Q: One face of this toxin sets greasy side chains among acidic ones. Leucine, valine and phenylalanine would rather be buried away from water, while the aspartates beside them carry negative charge. How can one small binder satisfy both? The target is a type II toxin-antitoxin system toxin of the RelE/ParE family, from Sphingosinicellaceae.
Target: MPRLRLTAATRRDLDAIYDHGFVTFGQATADRYAAMLVATAQSLLAFPLMGPEVPGRNPPLRRFSAESHVIYYRPDADGILVTRVLHARMATRGRV
The starting binder is a nanobody, numbered here straight along its chain.
Starting nanobody: EVQLVESGGGLVQAGGSLRLSCVASGIKFGPGRMAWYRQPPGNERDWVATIFYGVTDYADSVKGRFTVSRDNAKNTLYLQMNSLEPEDTATYYCWDRRYQIWGQGTLVTVSS

A: Every structure and every outcome discussed here is computed by modelling the interface, not measured. In the starting model, the binder's Arg33 and Arg97 form salt bridges with the target's Asp15, and Arg97 also reaches Asp19. Asp57 pairs with the target's Arg11. Phe52, Tyr53 and Val55 cover Leu14, Ala34, Val38 and Leu4, while Arg98 lies against Tyr18 and Phe22.

Q: The first candidate carries two substitutions, Phe29 to Tyr and Val55 to Leu. What do the old residues do?

A: Phe29 only grazes the target's Gln27, and Val55 rests on Leu4. The pair is predicted to stabilize the complex, a plain gain, so both changes enter the parent sequence. Tyr29 now sits against Phe22, its backbone hydrogen-bonding to Gln27, and Leu55 covers Leu6 as well as Leu4. The longer greasy side chain probably helps, though the two effects can't be separated.

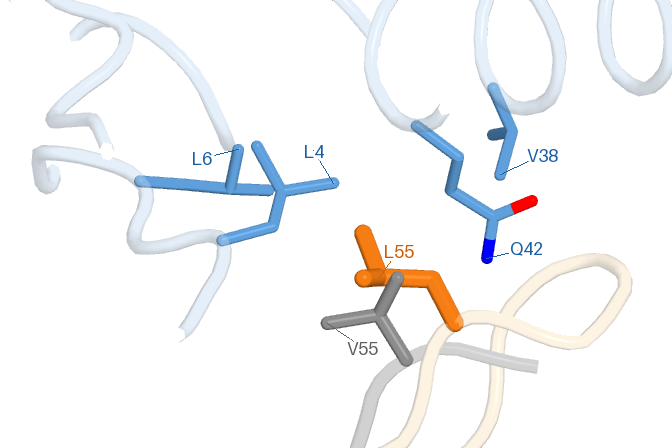
Close-up of Val55 to Leu, with the old side chain in gray, the new one in orange and target residues Leu4, Leu6, Val38 and Gln42 in blue. Only one of the repeated predictions is pictured each time, with dashes for its possible hydrogen bonds; the text goes by what most predictions agree on, which may be fewer bonds.

Q: From that parent sequence, take Gly54 to Arg with Leu55 to Asn.

A: Gly54 has no steady contact, while Leu55 lies on the target's Leu4 and Leu6. The candidate is predicted to destabilize the complex severely, and the model no longer settles on a trustworthy pose. A likely factor is polar Asn facing two leucines, but Arg54 could share the blame. The parent sequence stands.

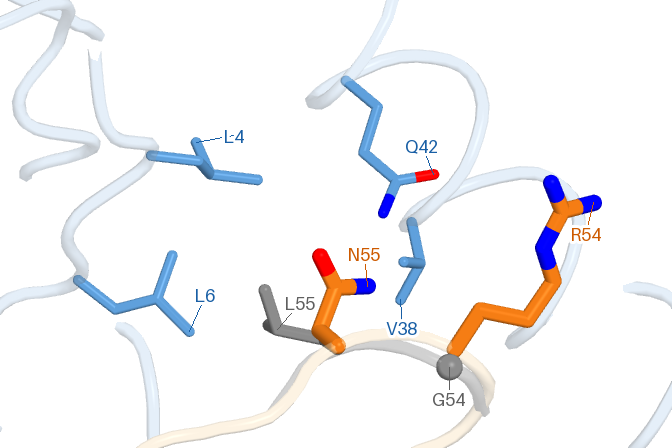
Close-up of Leu55 to Asn and Gly54 to Arg, laid onto the earlier design's pose, with target residues Leu4, Leu6, Val38 and Gln42.

Q: What about Arg33 to Tyr together with Arg98 to Asn?

A: Arg33 has a salt bridge with the target's Asp15, despite sitting near the like-charged Arg11. Arg98 hydrogen-bonds to Tyr18 and packs against it. Replacing both brings a large predicted loss, again without a dependable pose. Two positive charges leave an acidic neighborhood, which may be the reason. Neither substitution is kept.

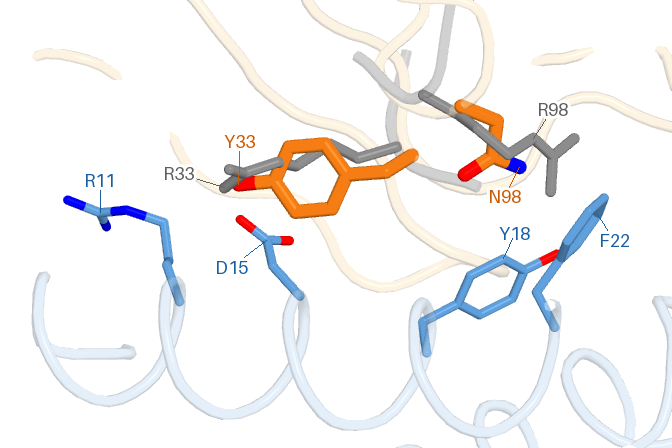
Close-up of Arg98 to Asn and Arg33 to Tyr, with target residues Arg11, Asp15, Tyr18 and Phe22.

Q: Next come Tyr29 to Gly and Gly30 to Gln, side by side in the first loop.

A: Tyr29 covers the target's Phe22, and its backbone bonds to Gln27. Gly30 passes close to Tyr18, Gln27 and Asp31 without gripping any of them. The double change is predicted to destabilize the complex strongly, and the binding pose becomes uncertain. Gly29 has no side chain to lay on Phe22, a plausible cause, though Gln30 is not cleared. The parent sequence is unchanged.

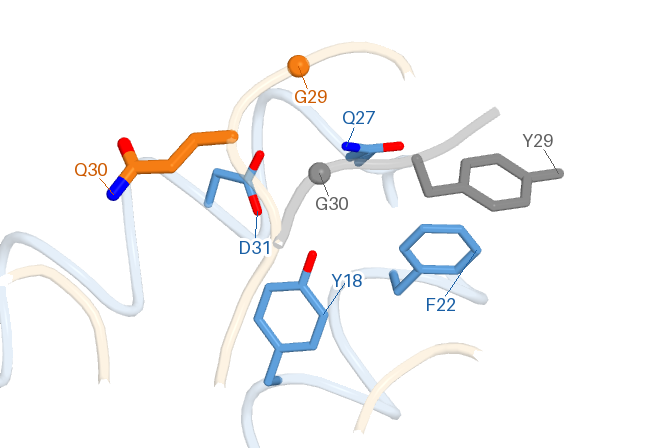
Close-up of Gly30 to Gln and Tyr29 to Gly, with target residues Tyr18, Phe22, Gln27 and Asp31.

Q: Now both third-loop arginines change: Arg97 to Phe and Arg98 to Leu.

A: Arg97 forms salt bridges with the target's Asp15 and Asp19, and Arg98 hydrogen-bonds to Tyr18. Swapping both for greasy residues gives a large predicted loss and no pose worth trusting. Losing both charges beside the aspartates may explain it, but the pair doesn't show which arginine matters. Both stay.

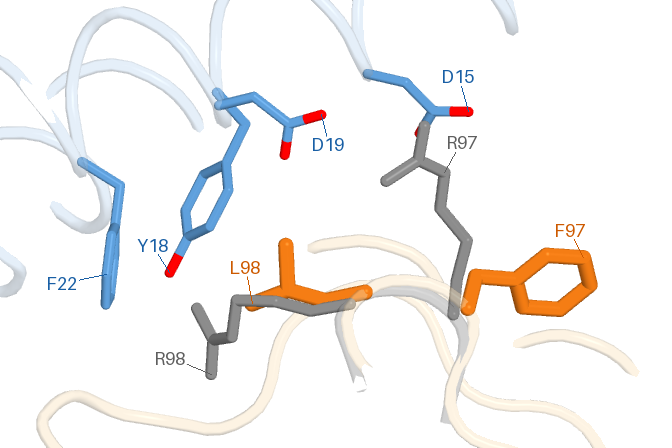
Close-up of Arg98 to Leu and Arg97 to Phe, laid onto the earlier design's pose, with target residues Asp15, Tyr18, Asp19 and Phe22.

Q: Consider Tyr29 to Arg with Tyr53 to Phe.

A: Tyr29 packs against Phe22, and Tyr53 against Tyr18 and Ala34 of the target. Predicted stability is essentially level with the parent sequence, which is retained. Arg29 keeps the backbone bond to Gln27 but gives up Phe22, whereas Phe53 touches Leu14 and Val38 in addition to the old partners. Perhaps these changes offset each other. Tyr53's hydroxyl, at least, does not look critical here.

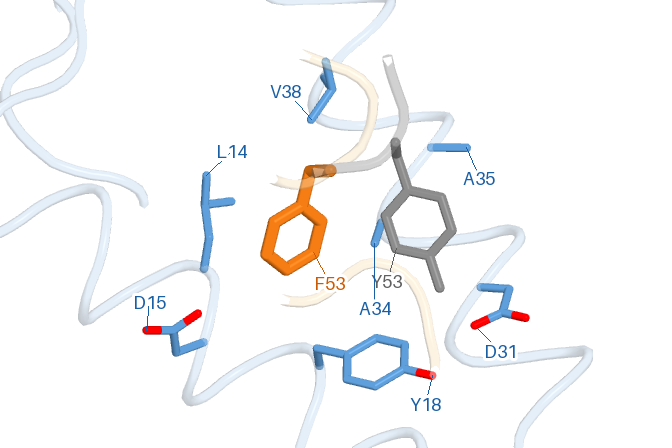
Close-up of Tyr53 to Phe, with target residues Leu14, Tyr18, Ala34 and Val38 among those drawn.

Q: Arg33 to Tyr returns, this time beside Gly30 to Glu.

A: The old Gly30 lies near Tyr18, Gln27 and Asp31, and Arg33 pairs with Asp15. This candidate is a plain predicted loss, with no reliable pose. Both substitutions make the binder more negative where the target is already acidic, so repulsion and a lost salt bridge are reasonable suspects. The parent sequence remains.

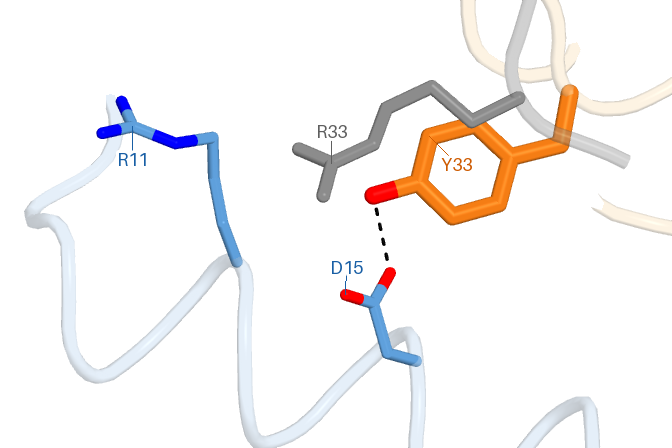
Close-up of Arg33 to Tyr, with target residues Arg11 and Asp15.

Q: Then Phe52 to Ala is paired with Arg98 to Phe.

A: Phe52 packs on the target's Leu14, and Arg98 engages Tyr18. Together the substitutions are predicted to stabilize the complex by a wide margin, and both join the parent sequence. Phe98 settles against Phe22 and Asp19, Ala52 makes no steady contact, and Tyr53 additionally reaches Asp15. An aromatic ring suits Phe22, which may drive the gain, although the smaller residue at 52 could contribute.

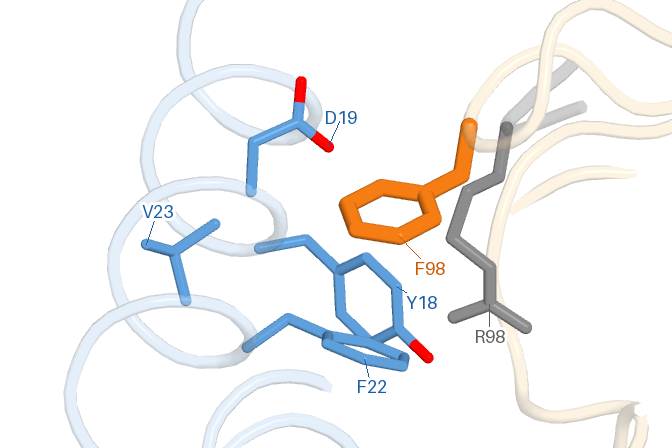
Close-up of Arg98 to Phe, with target residues Tyr18, Asp19, Phe22 and Val23.

Q: With Phe98 in place, try Gly30 to Tyr and Phe98 to Lys.

A: Gly30 still only skims the target, while Phe98 covers Asp19 and Phe22. The result is a large predicted loss, so neither is adopted. Tyr30 takes up a place on Phe22, but Lys98 finds no steady partner, and both Lys28's backbone bond to Gln27 and Pro31's packing on Tyr18 and Asp31 vanish. The new ring apparently doesn't repay what the rest of the loop gives up.

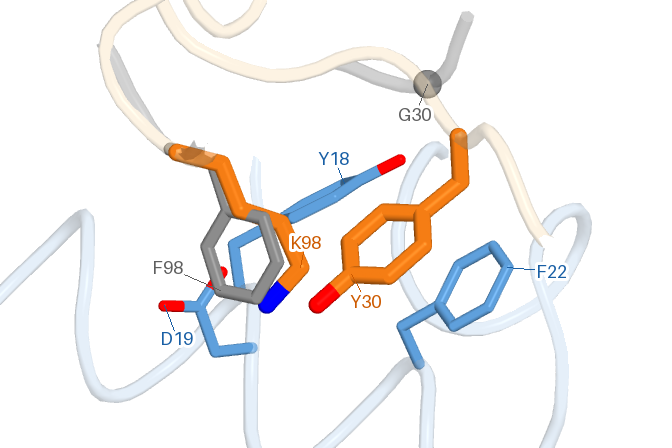
Close-up of Gly30 to Tyr and Phe98 to Lys, with the old binder laid onto the new pose and target residues Tyr18, Asp19 and Phe22.

Q: A subtler pair: Tyr29 to Phe removes a hydroxyl, and Phe98 to Tyr adds one.

A: In the current parent sequence Tyr29 merely brushes Gln27, and Phe98 lies on Asp19 and Phe22. The exchange is predicted to destabilize the complex, a plain loss, and is dropped. Yet the listed contacts at both positions are the same as before, so they don't explain the drop.

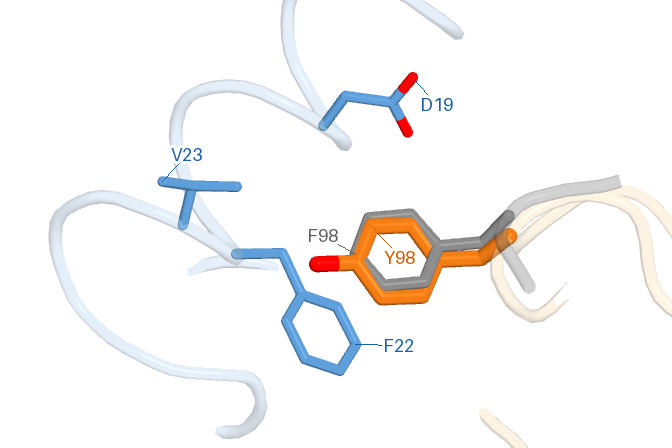
Close-up of Phe98 to Tyr, with target residues Asp19, Phe22 and Val23.

Q: And Tyr29 to His with Gly30 to Lys?

A: Both old residues make only light contact, chiefly around Gln27. Even so, the predicted loss is large, and the parent sequence stays put. His29 packs on Gln27 and bonds to it through its backbone, but Lys28 loses its own backbone bond there and Pro31 comes away from Tyr18. The loop seems to trade one set of contacts for another, at a cost the contacts only partly account for.

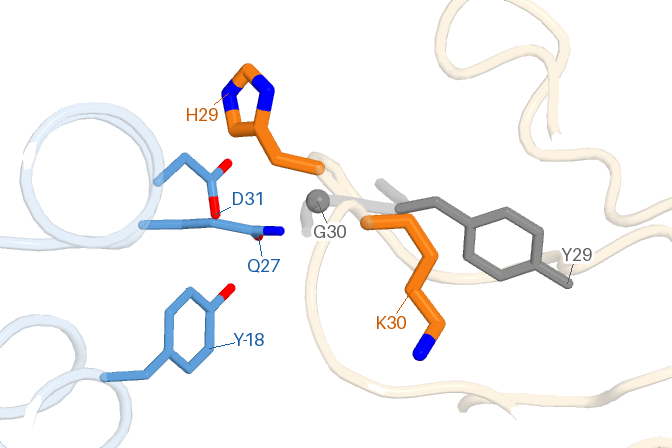
Close-up of Gly30 to Lys and Tyr29 to His, with target residues Tyr18, Gln27 and Asp31.

Q: The next candidate has Pro31 to Asp and Leu55 to Lys.

A: Pro31 packs on the target's Tyr18 and Asp31, and Leu55 on Leu6. The two replacements bring a large predicted loss, and no pose can be relied on. Charged Lys55 is a poor match for a greasy patch, and Asp31 of the binder would face Asp31 of the target. Either could be responsible, so the pair settles nothing alone. Both are left out.

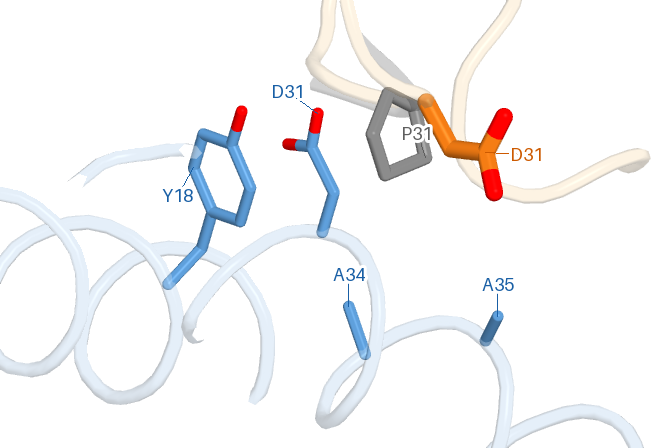
Close-up of Pro31 to Asp, laid onto the earlier design's pose, with target residues Tyr18, Asp31, Ala34 and Ala35.

Q: How do Gly32 to Asp and Phe98 to Arg fare?

A: Gly32 barely meets Tyr18, while Phe98 holds Asp19 and Phe22. The candidate is a plain predicted loss and is not carried on. The binder adopts a different pose, in which Asp32 packs on Tyr18 but Arg98 has no steady contact. Losing the aromatic side chain against Phe22 is one likely contributor.

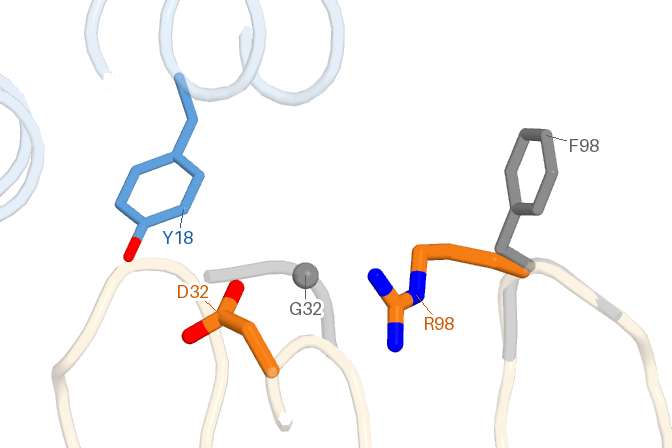
Close-up of Phe98 to Arg and Gly32 to Asp, with the old binder laid onto the new pose and target residue Tyr18.

Q: Two rings change next: Tyr53 to His and Phe98 to Trp.

A: Tyr53 now touches Leu14, Asp15, Tyr18 and Ala34 and hydrogen-bonds to Asp15, while Phe98 keeps its place on Asp19 and Phe22. The swap is predicted to destabilize the complex heavily, leaving the parent sequence as it was. The pose shifts: Trp98 moves onto Leu14, Ala34 and Val38 and bonds to Asp15, while His53 only grazes Asp19. Bulky Trp may not fit where Phe does, though His53 confuses the comparison.

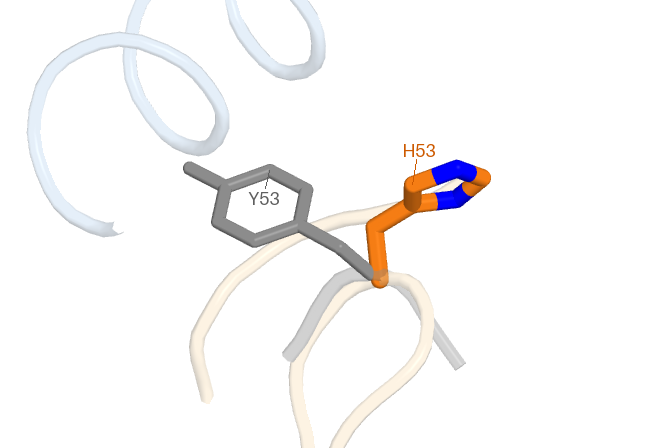
Close-up of Tyr53 to His, with the old binder laid onto the new pose and no target residue close enough to be drawn.

Q: Pro31 to Asp comes back, now with Arg97 to Met.

A: Pro31 packs on Tyr18 and Asp31, and Arg97 has its salt bridges to Asp15 and Asp19. Predicted stability hardly moves, and the parent sequence is kept. The new Asp31 gains a backbone bond to the target's Asp31 despite the like charges, Met97 still packs on Asp15, and Leu55 reaches Val38. These added contacts may offset the lost salt bridges.

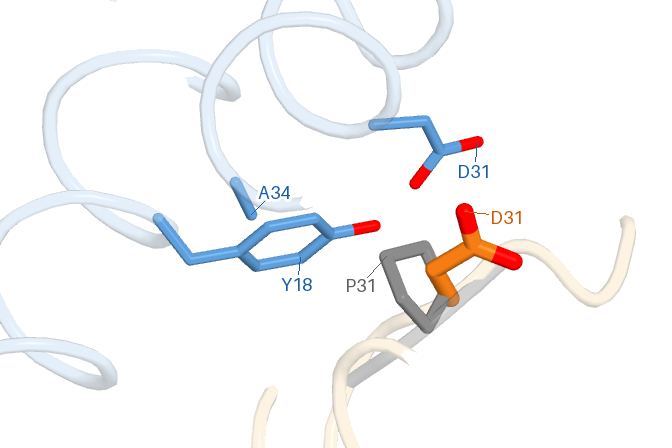
Close-up of Pro31 to Asp, with target residues Tyr18, Asp31 and Ala34.

Q: Finally, Tyr29 to Leu and Pro31 to Ile.

A: Tyr29 brushes Gln27, and Pro31 packs on Tyr18 and Asp31. The pair is predicted to stabilize the complex by a large margin, and both are accepted. Ile31 packs on Ala34 and Ala35 as well as Asp31, to which its backbone also bonds, while Leu29 still barely meets Gln27. Greasy Ile against two alanines is the likelier source of the gain, though Leu29 isn't tested apart.

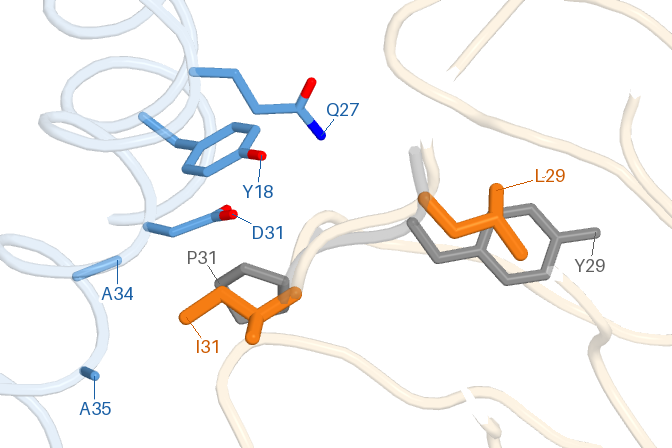
Close-up of Pro31 to Ile and Tyr29 to Leu, with target residues Tyr18, Gln27, Asp31, Ala34 and Ala35.

Q: Which design is best overall, then?

A: The last one, with a large predicted gain over the start. It carries Leu29, Ile31, Ala52, Leu55 and Phe98.
Best design: EVQLVESGGGLVQAGGSLRLSCVASGIKLGIGRMAWYRQPPGNERDWVATIAYGLTDYADSVKGRFTVSRDNAKNTLYLQMNSLEPEDTATYYCWDRFYQIWGQGTLVTVSS

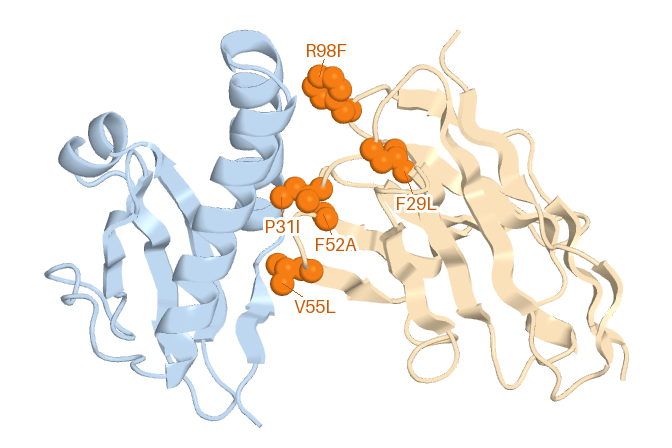
The whole final complex, with the target in pale blue, the binder in pale orange and the side chains that differ from the start as orange spheres.

Q: What does this target want from a binder?

A: The predictions favor greasy side chains over the greasy patches and positive charge beside the acids. Position 55 wants Leu for Leu4, Leu6 and Val38; Asn and Lys appear only in losing pairs. Position 98 favors Phe against Phe22, since Lys, Arg, Tyr and Trp all accompany losses there. Position 31 suits Ile beside Ala34 and Ala35, although Asp is tolerated in one pair.

Arg33 is worth keeping for Asp15, as both pairs that replace it with Tyr lose. Arg97 also answers Asp15 and Asp19, but its charge isn't strictly required: Met in its place costs nothing in one pair. Tyr53 serves well; Phe seems acceptable, and His is doubtful. Gly30 is best left small, because Gln, Glu, Tyr and Lys all come with losses.

Avoid polar or charged residues over the leucines, and avoid stripping positive charge from around the aspartates. Most changes were made in pairs, so these remain leanings, and whether any of these designs truly binds is unknown.